Client: The target is the chi subunit of DNA polymerase III from Comamonadaceae: MTRIDFHSNVTDPCQYACRLLRKASSQGARVLVTVDAPLLAPLDQALWALGDTEFVPHCRSSDDPDMLAASPIVLHDAAGGALPAIEVAVLVNLSRQLPQGFERFERLIEILPTPEHDAEGVALARQRWKHYKDRGYALKNHVAGG

My starting design is a 72-residue minibinder: MKTARVRIKLEDREIEVELADKGNYALVKNIETGEKVPVRSKENFDPEKLAEGVAFWKGLTVKDVEVLEVKE

Here is the predicted structure of the unmutated complex.
Amino acid sequence: MTRIDFHSNVTDPCQYACRLLRKASSQGARVLVTVDAPLLAPLDQALWALGDTEFVPHCRSSDDPDMLAASPIVLHDAAGGALPAIEVAVLVNLSRQLPQGFERFERLIEILPTPEHDAEGVALARQRWKHYKDRGYALKNHVAGG
Amino acid sequence: MKTARVRIKLEDREIEVELADKGNYALVKNIETGEKVPVRSKENFDPEKLAEGVAFWKGLTVKDVEVLEVKE
């Protein structure tokens, strides 16, 4: 049954996601990331631009099959239809939507902004929390330190 | 297509990677394991930086990076 972790009160979700994705992928995890369309390009750029020698290998779900097969991280536009049919244990959700099909993953990680930055996004995330809780998923919240 | 072979020196061992410049990205292959990862930098194809970046991504401590060969 999917383990669900919320990372709340994140001041910079893109940068936070970059650090989380770097750690997870370097430990051998293959990760699918769902993201809202306005954040897709900024996240893509941030993952390549952490520093001269500091980057996180990745691709988009729309990239060619060779990239998709080789990439430890796949970025998926949350509005772009069904989750790609790739064998992945970890799902990271940066979107405002409930990721349909999340239950096939071993782990779901929700990254949430501060209420001051996006009060609506936080309210939607509380609805997702209740959805998961009502269905008996194991839930844990990690309050980010900025 | 530009390719490069790079030796990455660690504390107690070495790894060798082959980098192939695909234009929009470089494909980095570990010679011993066959593992491949796509990488891209903000700058032109720079095999030393890309190889070091892959090592840092893997959590390895790099002592030295040596370009063994570059083919045009």

Where do they meet?

Consultant: The site centres on a target loop running from D52 to H58, with S25, S26, W48, M67, A70 and P72 around it. The binder's fourth strand lays V37, P38 and V39 across this largely nonpolar surface, and R40 follows in a loop. Its first helix brings in K49, E52, V54 and W57. All structures and binding effects here are computed, not measured.

Client: What does the swap R40Q do?

Consultant: Predicted binding is weaker. The binder's R40 forms a salt bridge with target D44 and lies against target W48, whereas the glutamine variant cannot be placed reliably. Glutamine is shorter and uncharged, so the lost reach or charge may matter. The starting design remains the parent sequence, the best so far and the base for the next step.

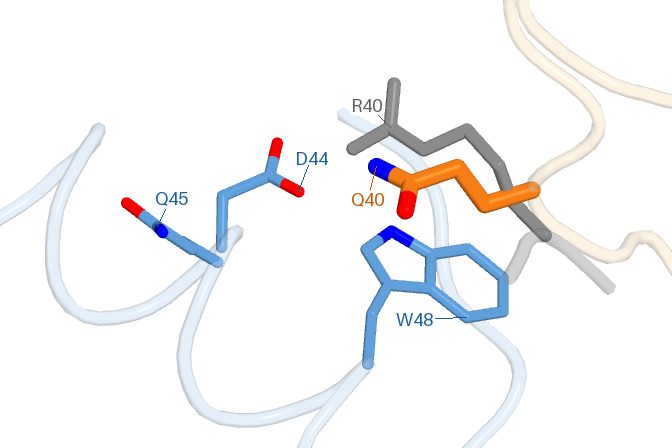
R40Q near target D44, Q45 and W48, with the old side chain gray, the new one orange and target residues blue. In every panel, a dashed line is a polar contact in that particular model; only those that persist from model to model count as bonds in the text.

Client: And R40E, at the same position?

Consultant: The modelled interaction gets weaker here too, and the binding mode is again uncertain. Glutamate would put a negative charge where arginine pairs with the target's acidic D44, a plausible source of repulsion. R40 stays.

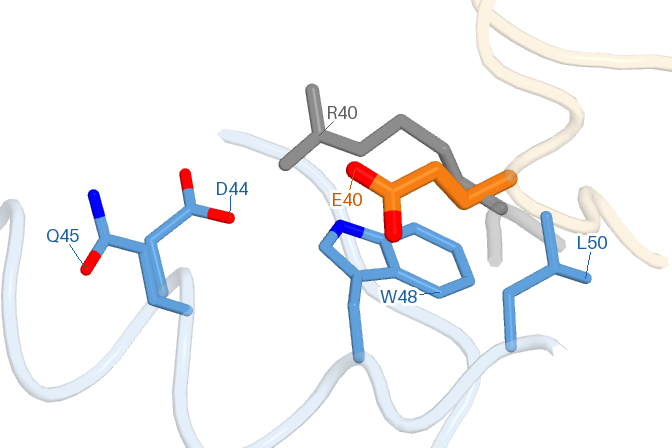
R40E with target D44, Q45, W48 and L50.

Client: How about E52Y in the binder's first helix?

Consultant: Predicted binding is about the same. Glutamate and tyrosine both rest against target T53, so the ring finds no new partner. Elsewhere, binder R40 comes close to the like charge of target R60. The parent sequence keeps E52.

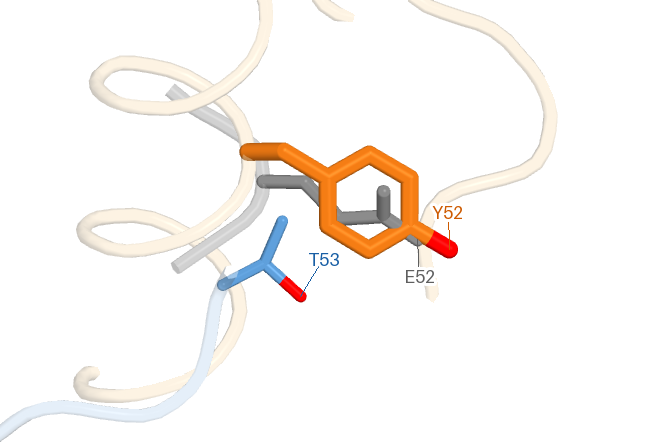
E52Y beside target T53.

Client: What happens with Y25F?

Consultant: There is little change in the modelled interaction. This binder loop residue contacts target M67 with either ring, which suggests that the hydroxyl adds little in this parent sequence. Y25 is retained.

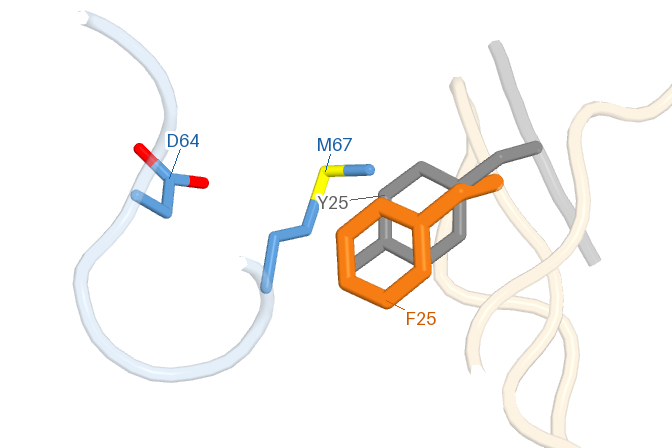
Y25F with target D64 and M67.

Client: The next step is E43D. How does it fare?

Consultant: Predicted binding holds roughly level. Neither acid makes a lasting contact with the target from this binder loop, so shortening the side chain while keeping its charge seems to alter little. The swap is not taken up.

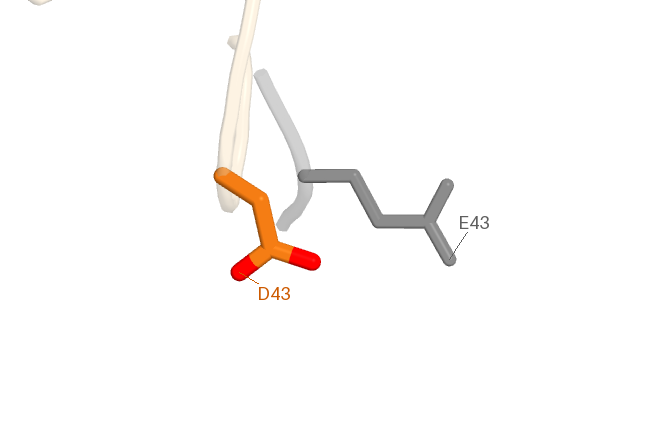
E43D, with the old binder laid onto the new pose and no target residue near enough to draw.

Client: What about W57F?

Consultant: It makes predicted binding weaker. From the binder's helix, W57 hydrogen bonds to target S25 and nestles against target S25, S26, P57 and P72. With phenylalanine, no dependable arrangement emerges. The smaller ring lacks both the indole NH and some of the surface, and this swap cannot separate those losses. W57 stays.

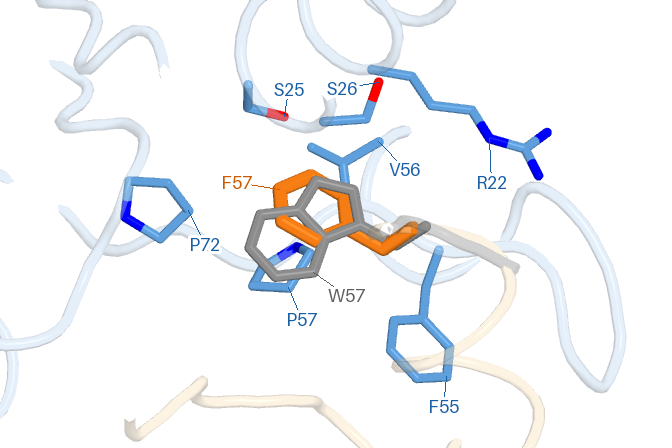
W57F laid onto the earlier design's pose, with target R22, S25, S26, F55, V56, P57 and P72.

Client: And V37F, on the fourth strand?

Consultant: The modelled interaction gets weaker. The binder's V37 sits against target P57, while the variant has no clear docking position. Valine is compact and well suited to a strand, and a phenyl ring may be too bulky here. The parent sequence is unchanged.

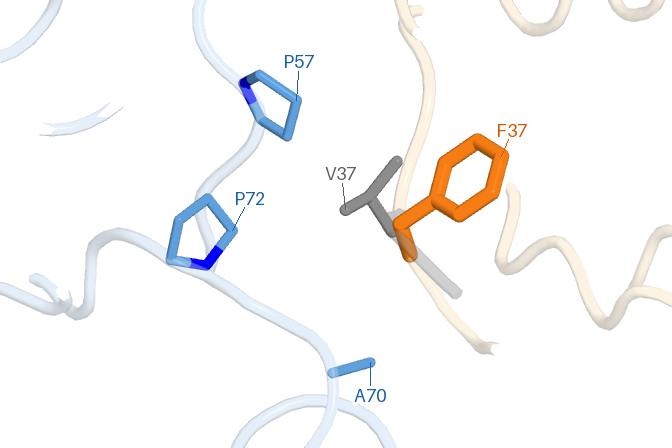
V37F with target P57, A70 and P72.

Client: What does E43Y give?

Consultant: Predicted binding is stronger. Where the binder's glutamate has no steady partner, tyrosine brushes target G51, D52 and T53. Such light contacts explain the gain only in part. Removing a negative charge near an acidic target loop may also help, which would fit the lack of change with aspartate. E43Y joins the parent sequence.

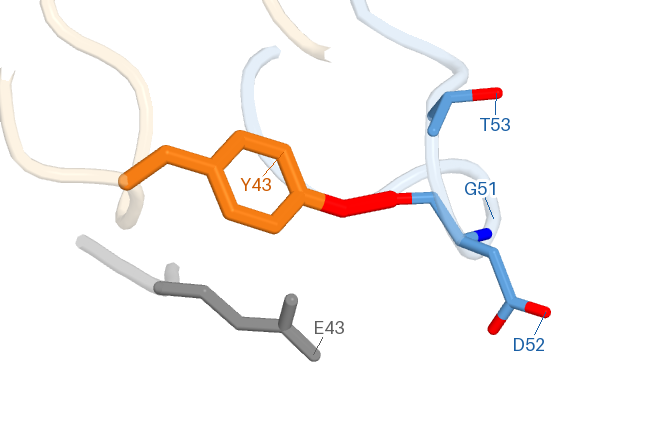
E43Y near target G51, D52 and T53.

Client: With that in place, what about K49Y?

Consultant: The modelled interaction is essentially unchanged. In this parent sequence, the binder's helix residue K49 leans on target T53. Tyrosine keeps that contact, reaches target F55 and hydrogen bonds to the backbone of target D52, while binder V39 picks up target P57. The added contacts bring no clear benefit, for reasons the structure leaves open, so K49 stays.

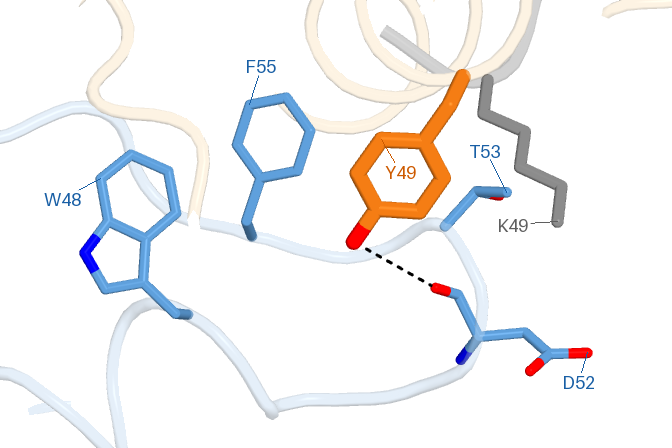
K49Y with target W48, D52, T53 and F55.

Client: How does V54W do?

Consultant: Predicted binding comes out weaker. The binder's V54 meets target F55 from the helix, but tryptophan holds no steady target contact and the binder shifts. Binder P38 gains target P57, while binder V39 loses target W48. This ring system may not fit without displacing its surroundings. The swap is dropped.

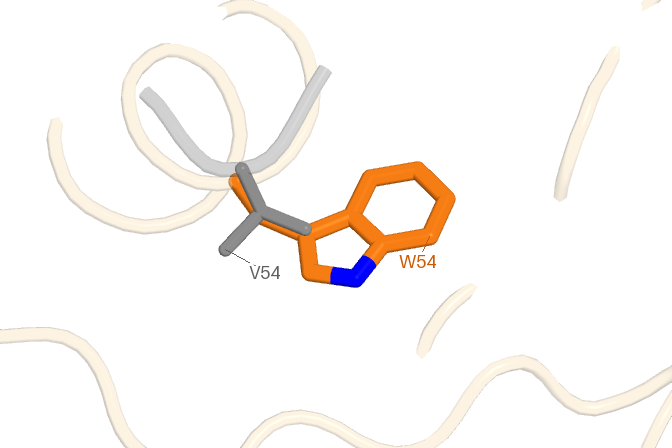
V54W, with the old binder laid onto the new pose and no target residue within drawing range.

Client: And V54G?

Consultant: The modelled interaction gets far weaker. Glycine removes the side chain that meets target F55, and the binder's placement becomes unreliable. It also tends to destabilize helices, so both packing and local structure may suffer. The parent sequence stays as it is.

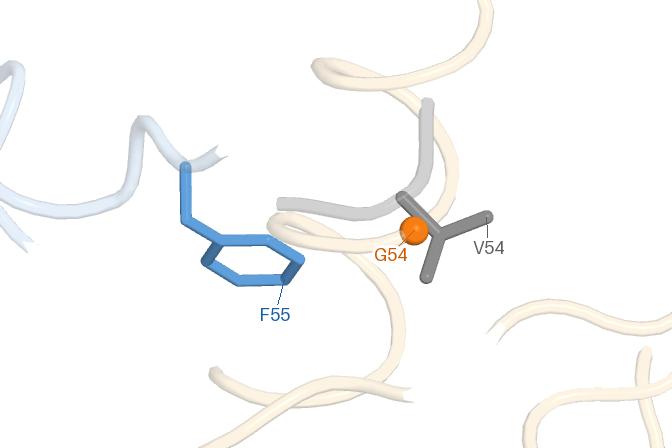
V54G laid onto the earlier design's pose, with target F55.

Client: What comes of F56N, in the same helix?

Consultant: The modelled interaction gets stronger. The binder's F56 lies against target R22 and E54, with a backbone hydrogen bond to R22. Asparagine gives up R22 but stays against E54, hydrogen bonding to it and to the backbone of target T53. Binder K49 also gains a salt bridge with target D52, and binder V39 meets target P57. A small amide probably suits this polar stretch better than a ring that cannot make such bonds. F56N is carried forward with E43Y.

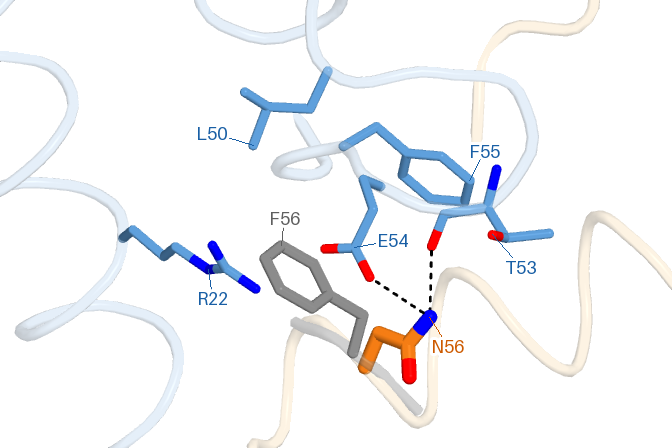
F56N with target R22, L50, T53, E54 and F55.

Client: What does V54Y do on that background?

Consultant: Predicted binding is far stronger. The tyrosine itself only grazes target F55, where valine makes firmer contact, so its own contacts do not explain the gain. Elsewhere, binder Y25 gains a hydrogen bond to target D64, binder N56 gains one to target T53, and binder P38 meets target P57. Binder V37 loses target P72, and binder V39 loses target W48 and P57. Tyrosine may seat the binder in a way that valine, glycine and tryptophan do not, although the glycine and tryptophan variants lack N56. V54Y enters the parent sequence.

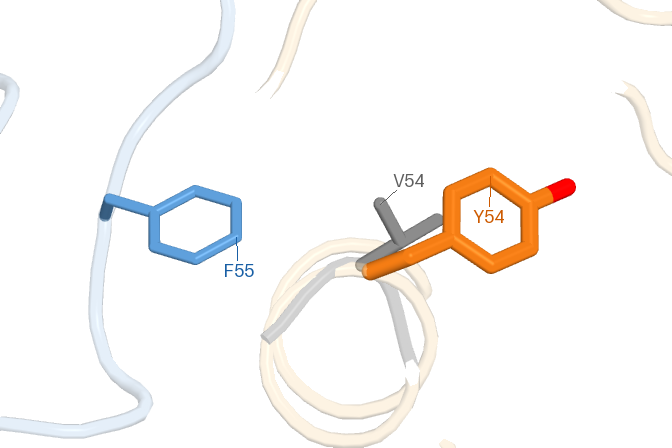
V54Y beside target F55.

Client: How does Y25F behave in this parent sequence?

Consultant: This time predicted binding is weaker. Phenylalanine preserves the contact with target M67 but cannot make the hydrogen bond that binder Y25 now offers target D64. That likely explains why the same swap is neutral in the starting design, where the bond is absent. Y25 stays.

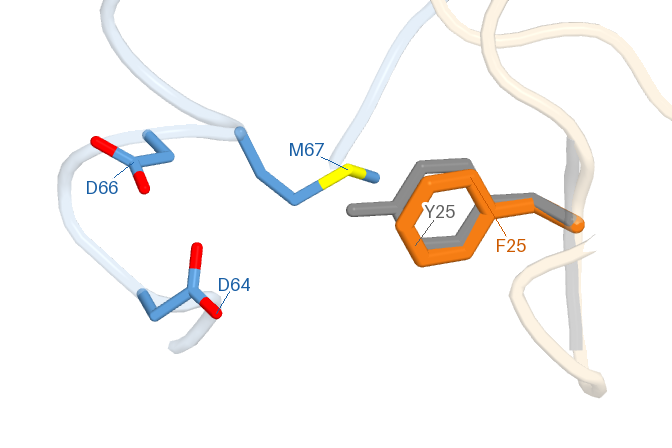
Y25F with target D64, D66 and M67.

Client: What about R40F?

Consultant: The modelled interaction becomes far weaker. In this parent sequence, binder R40 rests on target W48 without a steady salt bridge, and phenylalanine rests there too. The losses lie further off: binder Y25 no longer bonds to target D64, and binder P38 leaves target P57. Touching W48 is apparently not enough to hold the wider arrangement, and R40 is kept.

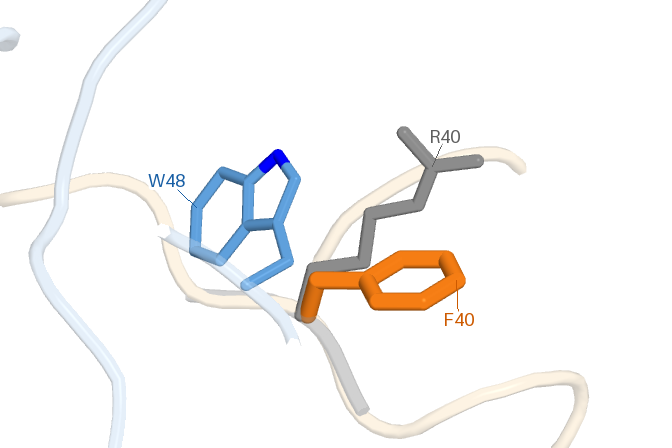
R40F beside target W48.

Client: And L27R, on the binder's third strand?

Consultant: Predicted binding gets weaker. Leucine just skims target A70, while arginine finds no lasting partner, and the bond from binder Y25 to target D64 disappears. A long, charged side chain may disturb the nearby loop that carries Y25. The parent sequence retains L27.

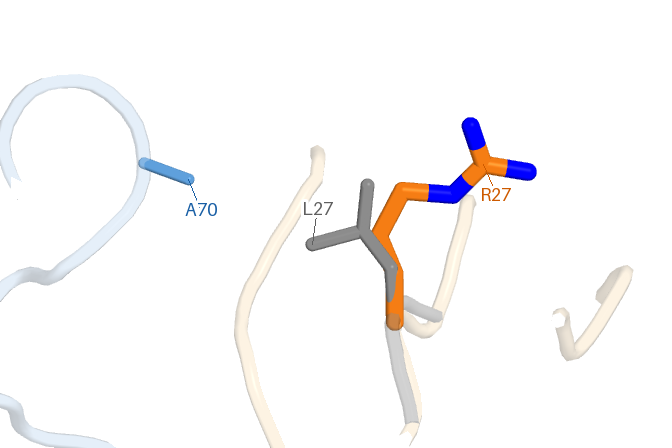
L27R near target A70.

Client: What is the effect of R40A?

Consultant: It weakens the modelled interaction. Alanine scarcely reaches target W48, which arginine lies against, and binder Y25 again loses its bond to target D64. Taken with glutamine, glutamate and phenylalanine, this suggests that the position benefits from arginine's combination of length and positive charge. R40 remains.

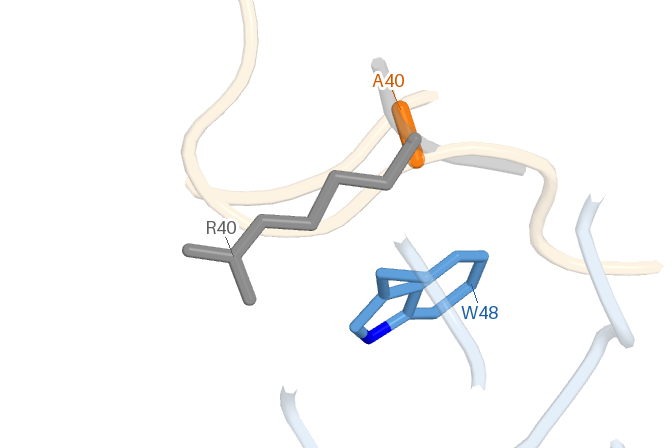
R40A beside target W48.

Client: How about K36Q?

Consultant: Predicted binding hardly moves. On the binder's fourth strand, lysine and glutamine each make only glancing contact with target A70, so the charge seems to matter little. The swap is not carried forward.

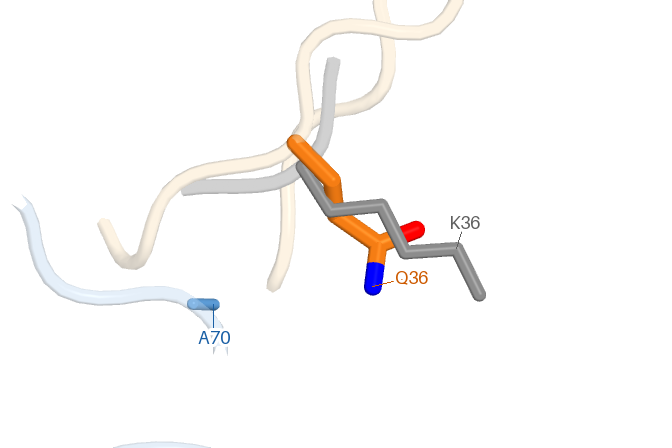
K36Q near target A70.

Client: Which design comes out best overall?

Consultant: The one carrying E43Y+V54Y+F56N. Its predicted binding is far stronger than that of the starting design, and its interface is modelled with confidence. Its sequence is: MKTARVRIKLEDREIEVELADKGNYALVKNIETGEKVPVRSKYNFDPEKLAEGYANWKGLTVKDVEVLEVKE

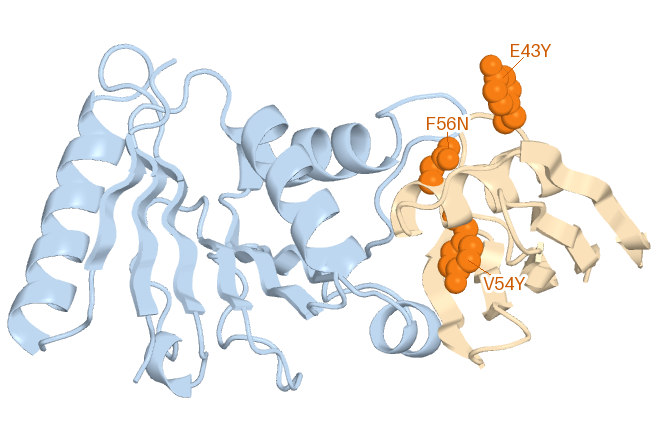
The whole final complex, with the target pale blue, the binder pale orange and the side chains of E43Y+V54Y+F56N as orange spheres.

Client: So what does this target want from a binder?

Consultant: The predictions favor a compact nonpolar strand flanked by well-placed hydrogen bonds. Binder V37, P38 and V39 cover target F55, P57, M67, A70 and S71, with arginine at binder position 40 against target W48. Tryptophan at binder position 57 bonds to target S25 and spans the surface toward P57 and P72. A small amide at binder position 56 suits target T53 and E54, and tyrosine at binder position 25 gives target M67 a ring and target D64 a hydroxyl.

They also favor tyrosine at binder positions 43 and especially 54, though both touch the target only lightly. The swaps at binder positions 36, 49 and 52 make little difference. In the binder, the predictions argue against replacing R40, shrinking W57 to phenylalanine, or placing phenylalanine at 37, arginine at 27, or glycine or tryptophan at 54. Once binder Y25 bonds to target D64, they favor keeping its hydroxyl, so a swap that looks harmless in one parent sequence needs a fresh look in another.